Designing a nanobody against toxin ParE1/3/4

The target is the bacterial toxin ParE1/3/4.

Target sequence: MQVKWLKKALQNLDAEAEYIAEKDPAAARTVVQRIVNSISLLPETPTLGRPGRIPGTRELIVVDTRYIVPYRVRPRLRRIEILRIFHSSRRPPNRW

Starting nanobody, numbered sequentially along the chain rather than by an antibody scheme: EVQLVESGGGLVQAGGSLRLSCVASGITVMNRNYAWYRQPPGNERDWVATIDAWALWMADSVKGRFTVSRDNAKNTLYLQMNSLEPEDTATYYCWDVKVAIWGQGTLVTVSS

A model of the two together, with the target as the first chain:
Amino acid sequence: MQVKWLKKALQNLDAEAEYIAEKDPAAARTVVQRIVNSISLLPETPTLGRPGRIPGTRELIVVDTRYIVPYRVRPRLRRIEILRIFHSSRRPPNRW
Amino acid sequence: EVQLVESGGGLVQAGGSLRLSCVASGITVMNRNYAWYRQPPGNERDWVATIDAWALWMADSVKGRFTVSRDNAKNTLYLQMNSLEPEDTATYYCWDVKVAIWGQGTLVTVSS
Repeated sequence: MQVKWLKKALQNLDAEAEYIAEKDPAAARTVVQRIVNSISLLPETPTLGRPGRIPGTRELIVVDTRYIVPYRVRPRLRRIEILRIFHSSRRPPNRW
Repeated sequence: EVQLVESGGGLVQAGGSLRLSCVASGITVMNRNYAWYRQPPGNERDWVATIDAWALWMADSVKGRFTVSRDNAKNTLYLQMNSLEPEDTATYYCWDVKVAIWGQGTLVTVSS
């Protein structure tokens, strides 16, 4: 299976990293690396995340951060689509 | 005005290598988040790789064969492609994540 980063997910990560880096660049580096590394586990374990709030999606909880990664498994396409990245204090939207 | 211009595409035999360039103007490549995408003929654009200030990560299909680097002095982003396969045939685009700007693309054709 292959991970495909959707543009919105990349933009979410950029915005969160920039926000953290304004006060703590080392923390921004750690958070980015943890998010990317956690997502890299999905090809071997597509069910690692919990069932998502939106039907047909799952949510990966990034260990040692407050970030959640909504994703979708497309078995026919052998693809895992990274939909968003958001802080757990935020309410997710009704759809992705 | 911000522009990205890709180049370096062409026809190459399977197993070969190419280095694509993305020259930026009106914006720097230094410490900014850039992605490479590719669009195979008749298909949608697919993510290839992302480089930011802290990490480089890429699609499993190209891991170990492709890498991304930047030359800040030339304001240029590179995609080094090795061990090319016919499945890598696509138009390749660079994309600045923050301002959401694409280049025009450069065509890579890998023959068997």

None of these nanobodies has been made or assayed, and every structure and effect on binding is a computed prediction.

1. The first design carries D52->L/A59->Y, both in CDR2, and scores below the starting nanobody, our initial baseline. D52 only grazes target V32, whereas leucine packs against target L13. A59 has no lasting contact, whereas tyrosine reaches target W5. Elsewhere, binder W54 loses target A28 and binder K98 loses its salt bridge to target D14. These losses may outweigh the added packing, though neither mutation can be blamed individually.

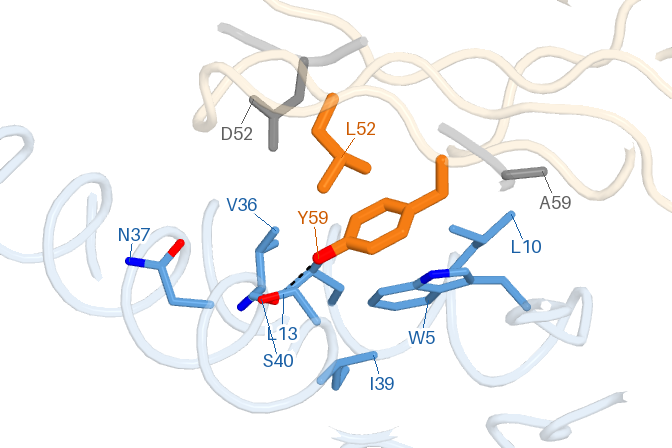
D52->L/A59->Y near target W5, L13 and V36, with old side chains in gray, new ones in orange and target residues in blue. These views use one predicted model apiece and draw its polar contacts as dashes; some don't hold up in repeat predictions, and the text doesn't count them.

2. With A100->D in CDR3, the modelled interface improves. Alanine merely brushes target Q11, while aspartate forms a salt bridge with K7 on the same target helix. A polar side chain seems better suited to this spot beside a lysine and a glutamine. This design becomes the baseline.

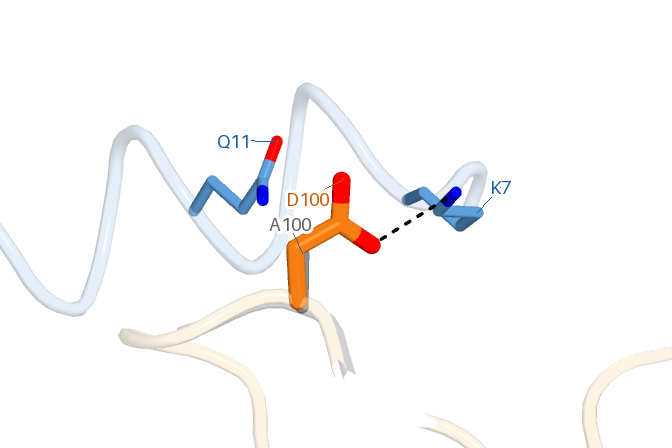
A100->D beside target K7 and Q11.

3. K98->R, also in CDR3, is expected to make little difference. Both positive side chains pair with the target's acidic D14 and E18. Arginine adds packing against E18, but neighboring binder V97 loses its backbone hydrogen bond to target Q11, and the two effects may cancel. Lysine stays.

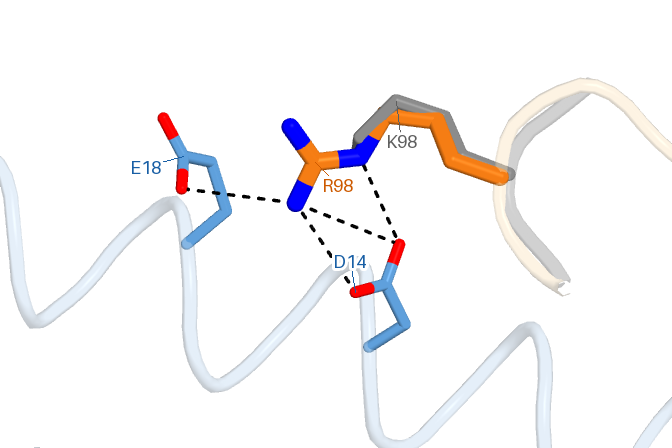
K98->R with target D14 and E18.

4. The CDR2 mutation A55->F is computed to be strongly favorable. Alanine makes no steady contact, but the phenyl ring lies against R29, V32 and Q33 on a helical face of the target. Binder N33 also recovers the hydrogen bond to target D14 seen in the starting model. The ring probably helps by covering nonpolar surface, which includes the carbon stems of arginine and glutamine as well as the valine. F55 joins D100 in the baseline.

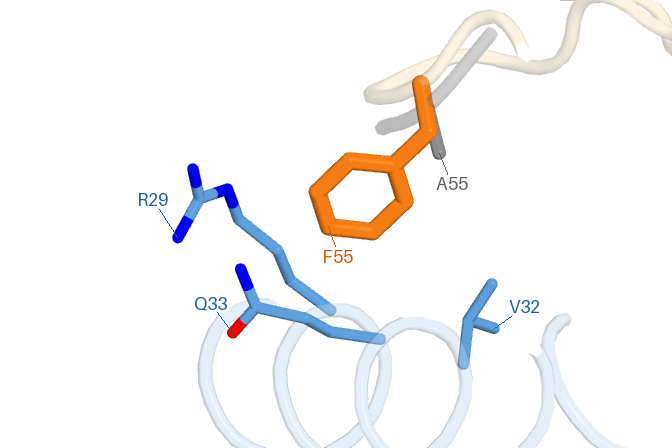
A55->F with target R29, V32 and Q33.

5. Combining D52->E/K98->R, in CDR2 and CDR3, makes the modelled interface deteriorate sharply. Glutamate keeps the negative charge but only skims target L13 and V32, and arginine preserves the salt bridges to target D14 and E18. Binder N33 stops packing on D14, and binder W54 loses target A28. Since K98->R was neutral on an earlier baseline, suspicion falls on the longer side chain at 52, although this pair does not isolate it.

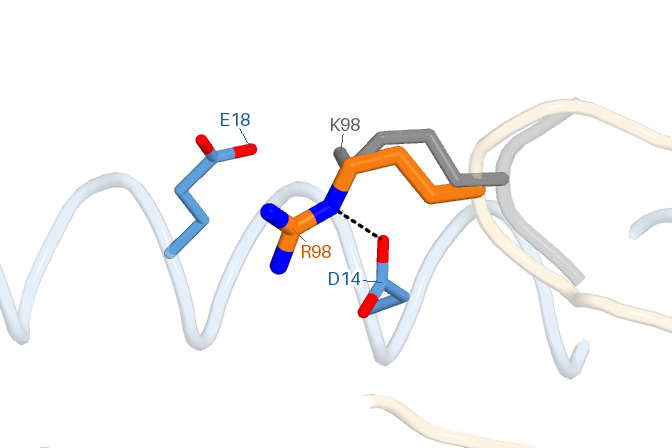
K98->R, one of the two mutations, beside target D14 and E18.

6. F55->T in CDR2 is expected to hurt. Where phenylalanine covers target R29, V32 and Q33, the short, partly polar threonine makes only glancing contact with the last two. Binder N33 also loses its packing on target D14. Like alanine, threonine appears too small for this patch, so the baseline keeps F55.

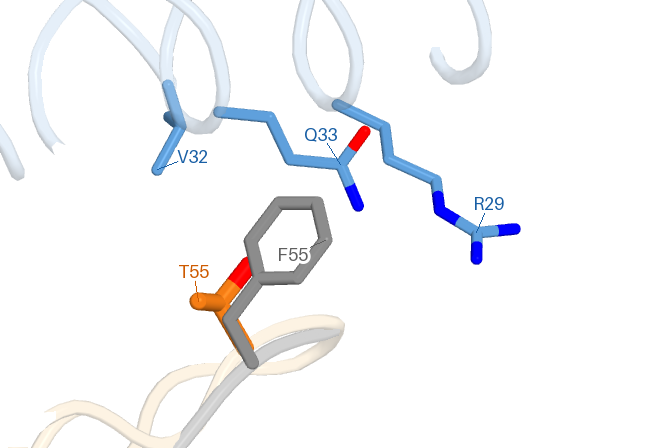
F55->T facing target R29, V32 and Q33.

7. The design with T50->Y in CDR2 scores below the baseline. Either side chain packs on target L10, so the ring finds no new partner. Binder D46 gains a salt bridge to target R79, but binder N33, W57 and V97 lose their packing on target D14, W5 and L10, respectively. A bulky residue here plausibly crowds its neighbors out of position.

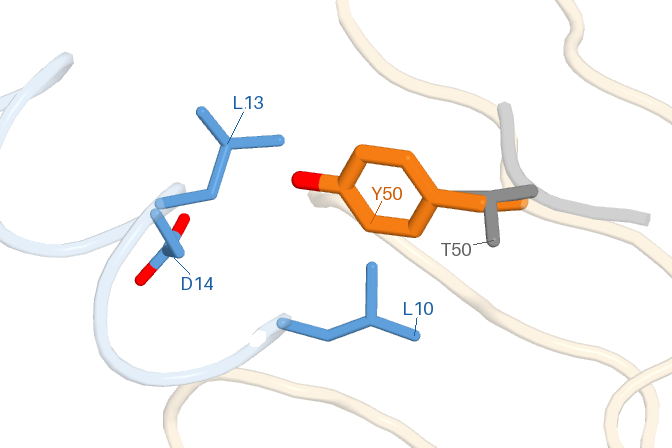
T50->Y near target L10, L13 and D14.

8. D100->S in CDR3 leaves the modelled interface about as good as before. The salt bridge to target K7 disappears, and serine has only a faint contact with target Q11. The gain in design 2 therefore may not depend on the charge pair. Serine and aspartate may simply suit the loop better than alanine, something the contacts do not explain. The baseline retains D100.

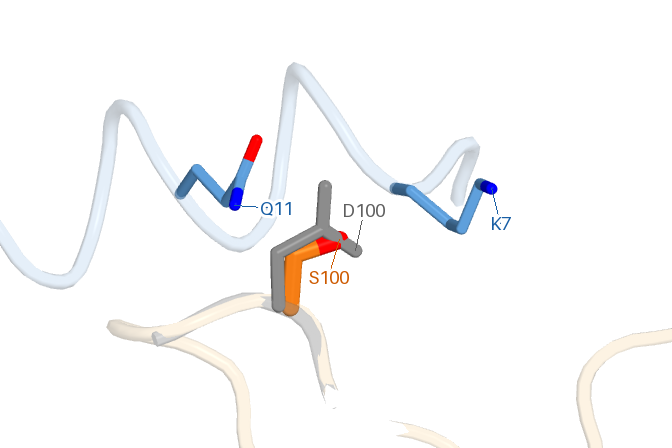
D100->S beside target K7 and Q11.

9. N33->S/A53->R, in CDR1 and CDR2, is computed to be favorable. Serine keeps the asparagine's hydrogen bond to target D14 while giving up its packing there. Arginine just reaches target A21, where alanine had no steady partner. These small contact changes do not account for the gain, and the credit cannot be divided. Both mutations enter the baseline, alongside F55 and D100.

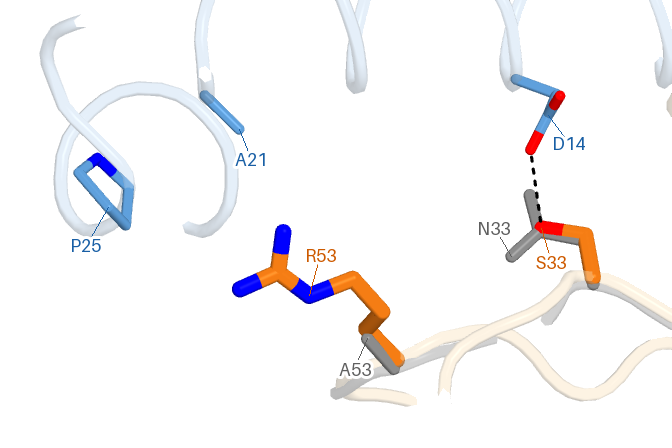
N33->S/A53->R with target D14, A21 and P25.

10. With F55->M in CDR2, the design scores level with the baseline. Methionine keeps target V32 and Q33 and exchanges R29 for V36, farther along the helix. A flexible hydrophobic chain can apparently stand in for the aromatic ring. With nothing gained, F55 remains.

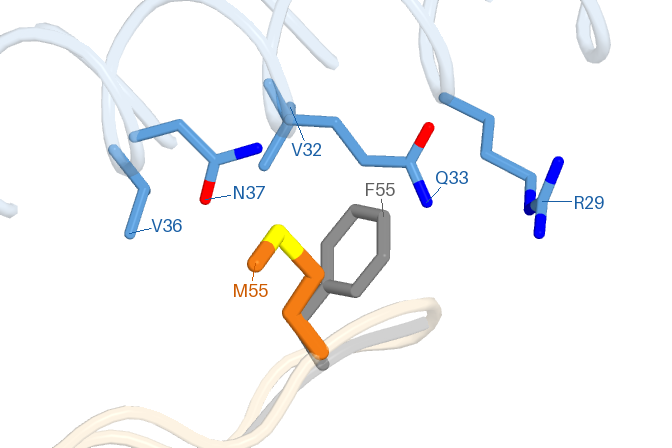
F55->M among target R29, V32, Q33 and V36.

11. The modelled interface deteriorates with D52->A in CDR2. Only a marginal contact with target V32 is lost directly, but other residues shift. Binder F55 trades target R29 for V36, binder W57 gains target L10, and framework W47 loses target K4. This single mutation shows that D52 matters despite hardly meeting the target, perhaps because it helps hold CDR2 in shape.

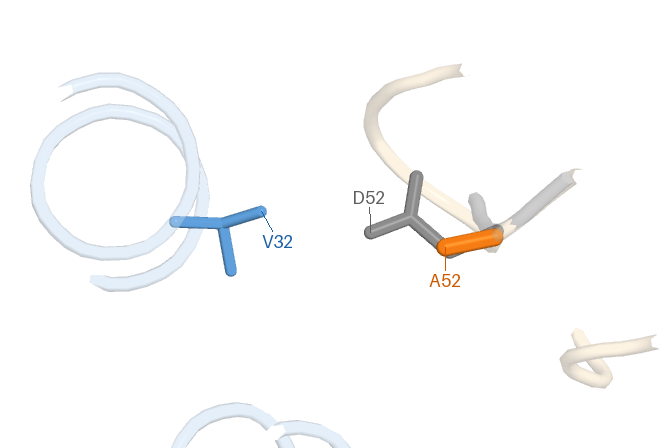
D52->A near target V32.

12. R53->P/F55->R, both in CDR2, is expected to hurt. Proline gives up the light contact with target A21. Arginine at 55 leaves target R29, packs along V32, Q33 and V36, and hydrogen-bonds to target N37. Proline may strain the loop, or a positive charge may sit poorly on a partly nonpolar patch near R29. The pair cannot distinguish these explanations and is not kept.

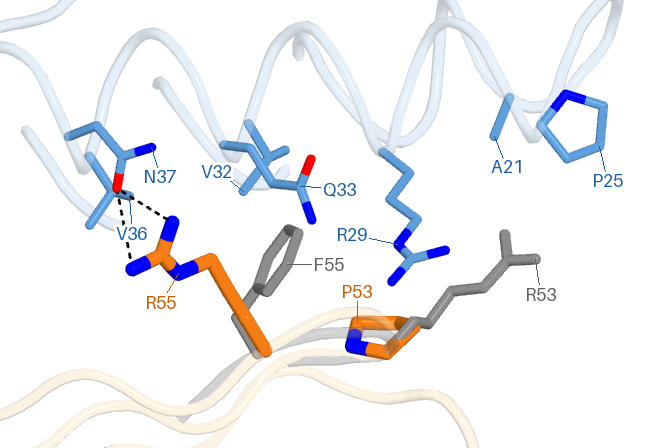
R53->P/F55->R with target A21, R29, V32, Q33, V36 and N37.

13. S33->Q/D52->I, in CDR1 and CDR2, is computed to be unfavorable. Glutamine keeps the hydrogen bond to target D14, packs on it, and adds a hydrogen bond to the backbone of target L10. Isoleucine only grazes target A17 and V32. Framework D46 takes over from W47 in packing on target K4, and binder V97 loses its backbone hydrogen bond to target Q11. Replacing D52 could again be responsible, so glutamine's own effect stays unknown.

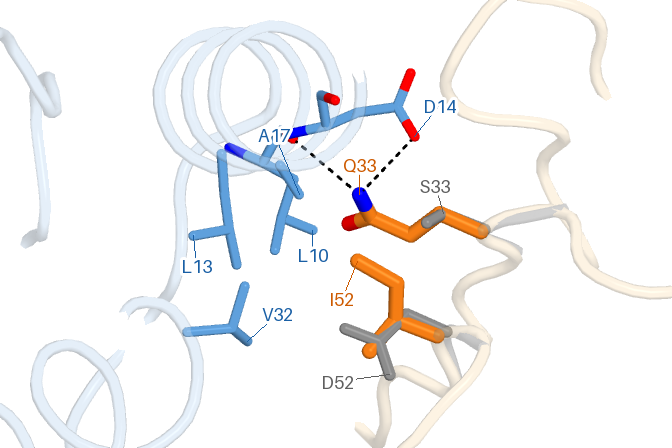
S33->Q/D52->I near target L10, D14, A17 and V32.

14. The design with S33->Y/W95->A, in CDR1 and CDR3, scores far below the baseline. It cannot be placed reliably on the target, so its new contacts are unknown. In the baseline, S33 hydrogen-bonds to target D14 and W95 spans target K7, L10 and Q11. Removing that broad ring, forcing a tyrosine in beside D14, or both could be the cause.

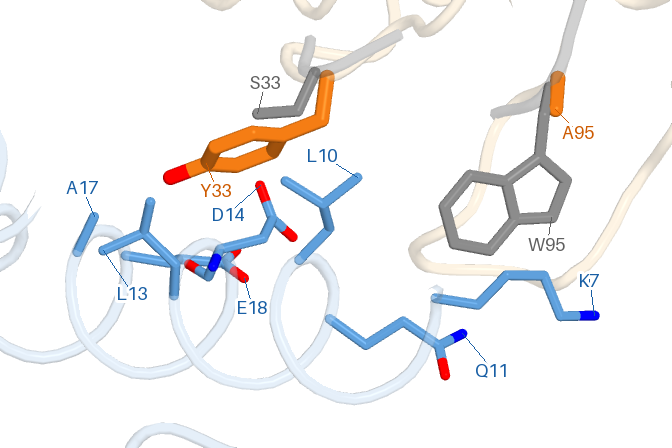
S33->Y/W95->A laid onto the baseline's pose, with target K7, L10, Q11 and D14.

15. F55->L in CDR2 is computed to be roughly neutral. Leucine packs on target Q33 and V36, leaving the R29 and V32 contacts that phenylalanine makes. Together with methionine, it suggests that a sizeable hydrophobic side chain matters more than the exact partners. The baseline is unchanged.

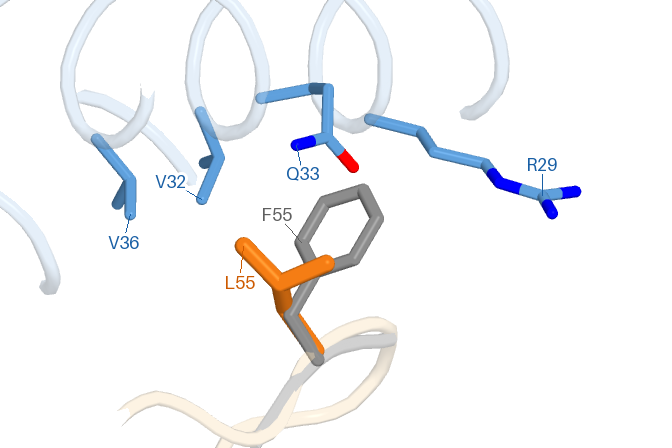
F55->L with target R29, V32, Q33 and V36.

16. W57->L/K98->R, in CDR2 and CDR3, is expected to hurt badly. Tryptophan bridges W5 on a target strand and the helical L13 and V36, whereas leucine no longer reaches L13. Binder F55 also loses target R29. K98 now pairs only with target E18; arginine packs on E18 and pairs with both it and D14, while binder R53 gains a salt bridge to E18 too. These charge pairs do not rescue the design. Given design 3, loss of the tryptophan is the likelier cause, though it is not tested alone.

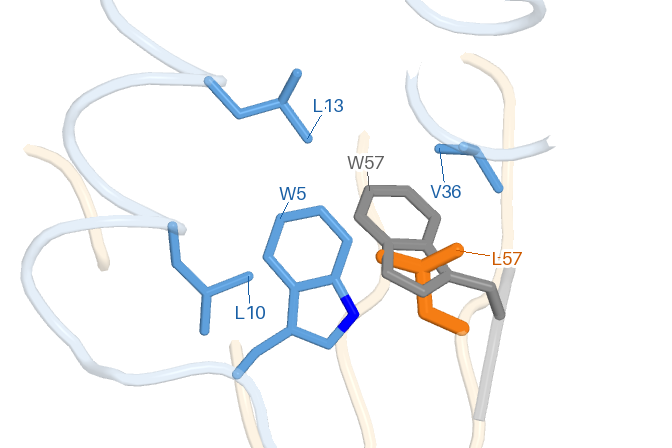
W57->L, one of the two mutations, among target W5, L10, L13 and V36.

17. After K98->N in CDR3, the modelled interface neither improves nor deteriorates appreciably. A hydrogen bond to target D14 replaces the salt bridge to target E18. As at position 100, a neutral polar residue can apparently substitute for a charged one. K98 stays in the baseline.

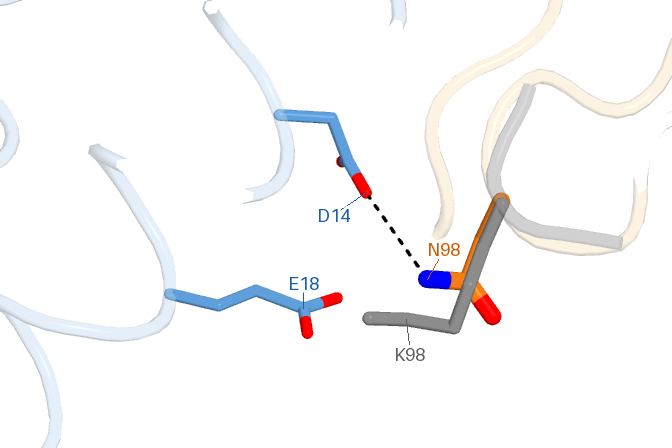
K98->N beside target D14 and E18.

18. W54->A in CDR2 is computed to be strongly unfavorable. The tryptophan lies against target A17, A28, R29 and V32, and alanine retains only R29. The target's small alanines probably leave a nonpolar hollow that an indole ring fills and a methyl group cannot. W54 is kept.

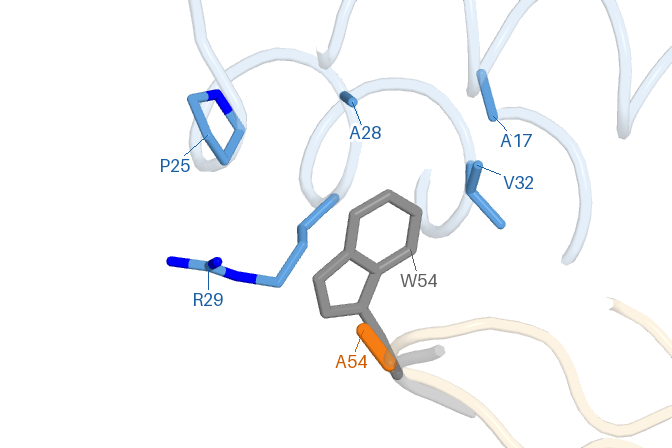
W54->A with target A17, A28, R29 and V32.

The best design overall is design 9, which carries N33->S/A53->R/A55->F/A100->D. It scores far above the starting nanobody, and its interface is predicted with confidence.

Final sequence: EVQLVESGGGLVQAGGSLRLSCVASGITVMNRSYAWYRQPPGNERDWVATIDRWFLWMADSVKGRFTVSRDNAKNTLYLQMNSLEPEDTATYYCWDVKVDIWGQGTLVTVSS

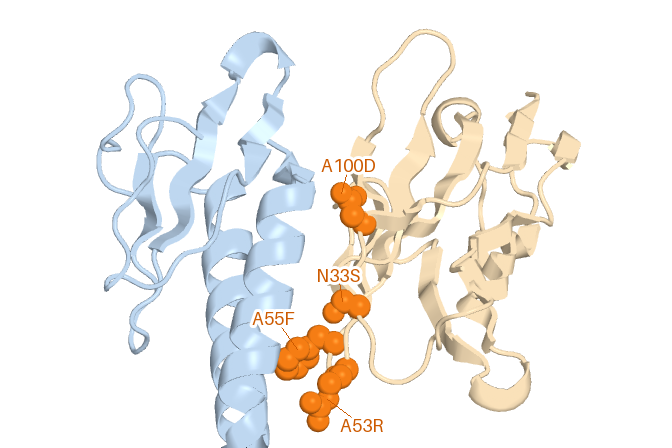
The final complex, with the target in pale blue, the nanobody in pale orange and the side chains that differ from the start as orange spheres.

Against this target, the predictions chiefly favor large hydrophobic side chains in CDR2, laid across the toxin's helices. Binder position 54 does far better with tryptophan than alanine over target A17, A28, R29 and V32. Position 55 accepts phenylalanine, methionine or leucine on the patch from target R29 to V36. Binder W57, over target W5, L13 and V36, and W95, over target K7, L10 and Q11, also look worth keeping, although each was changed only as part of a pair.

Around this core, the predictions favor polar residues without insisting on charge. Position 98 takes lysine, arginine or asparagine near target D14 and E18, and position 100 takes aspartate or serine near target K7 and Q11. Serine at 33, hydrogen-bonded to target D14, is favored in combination with arginine at 53. In the final model, framework Y37, E44, R45, D46 and W47 engage the target's strand residues K4, W5 and R79, while binder V97 and W102 pack on the helix that carries K7 and L10. None of these was mutated, so their preferences are untested.

The predictions argue against small side chains at 54 or 55, a bulky ring in place of T50, and replacing D52, since every design that changes it scores below its baseline. Extra salt bridges or hydrogen bonds do not by themselves make a better modelled interface, particularly when existing packing is disturbed.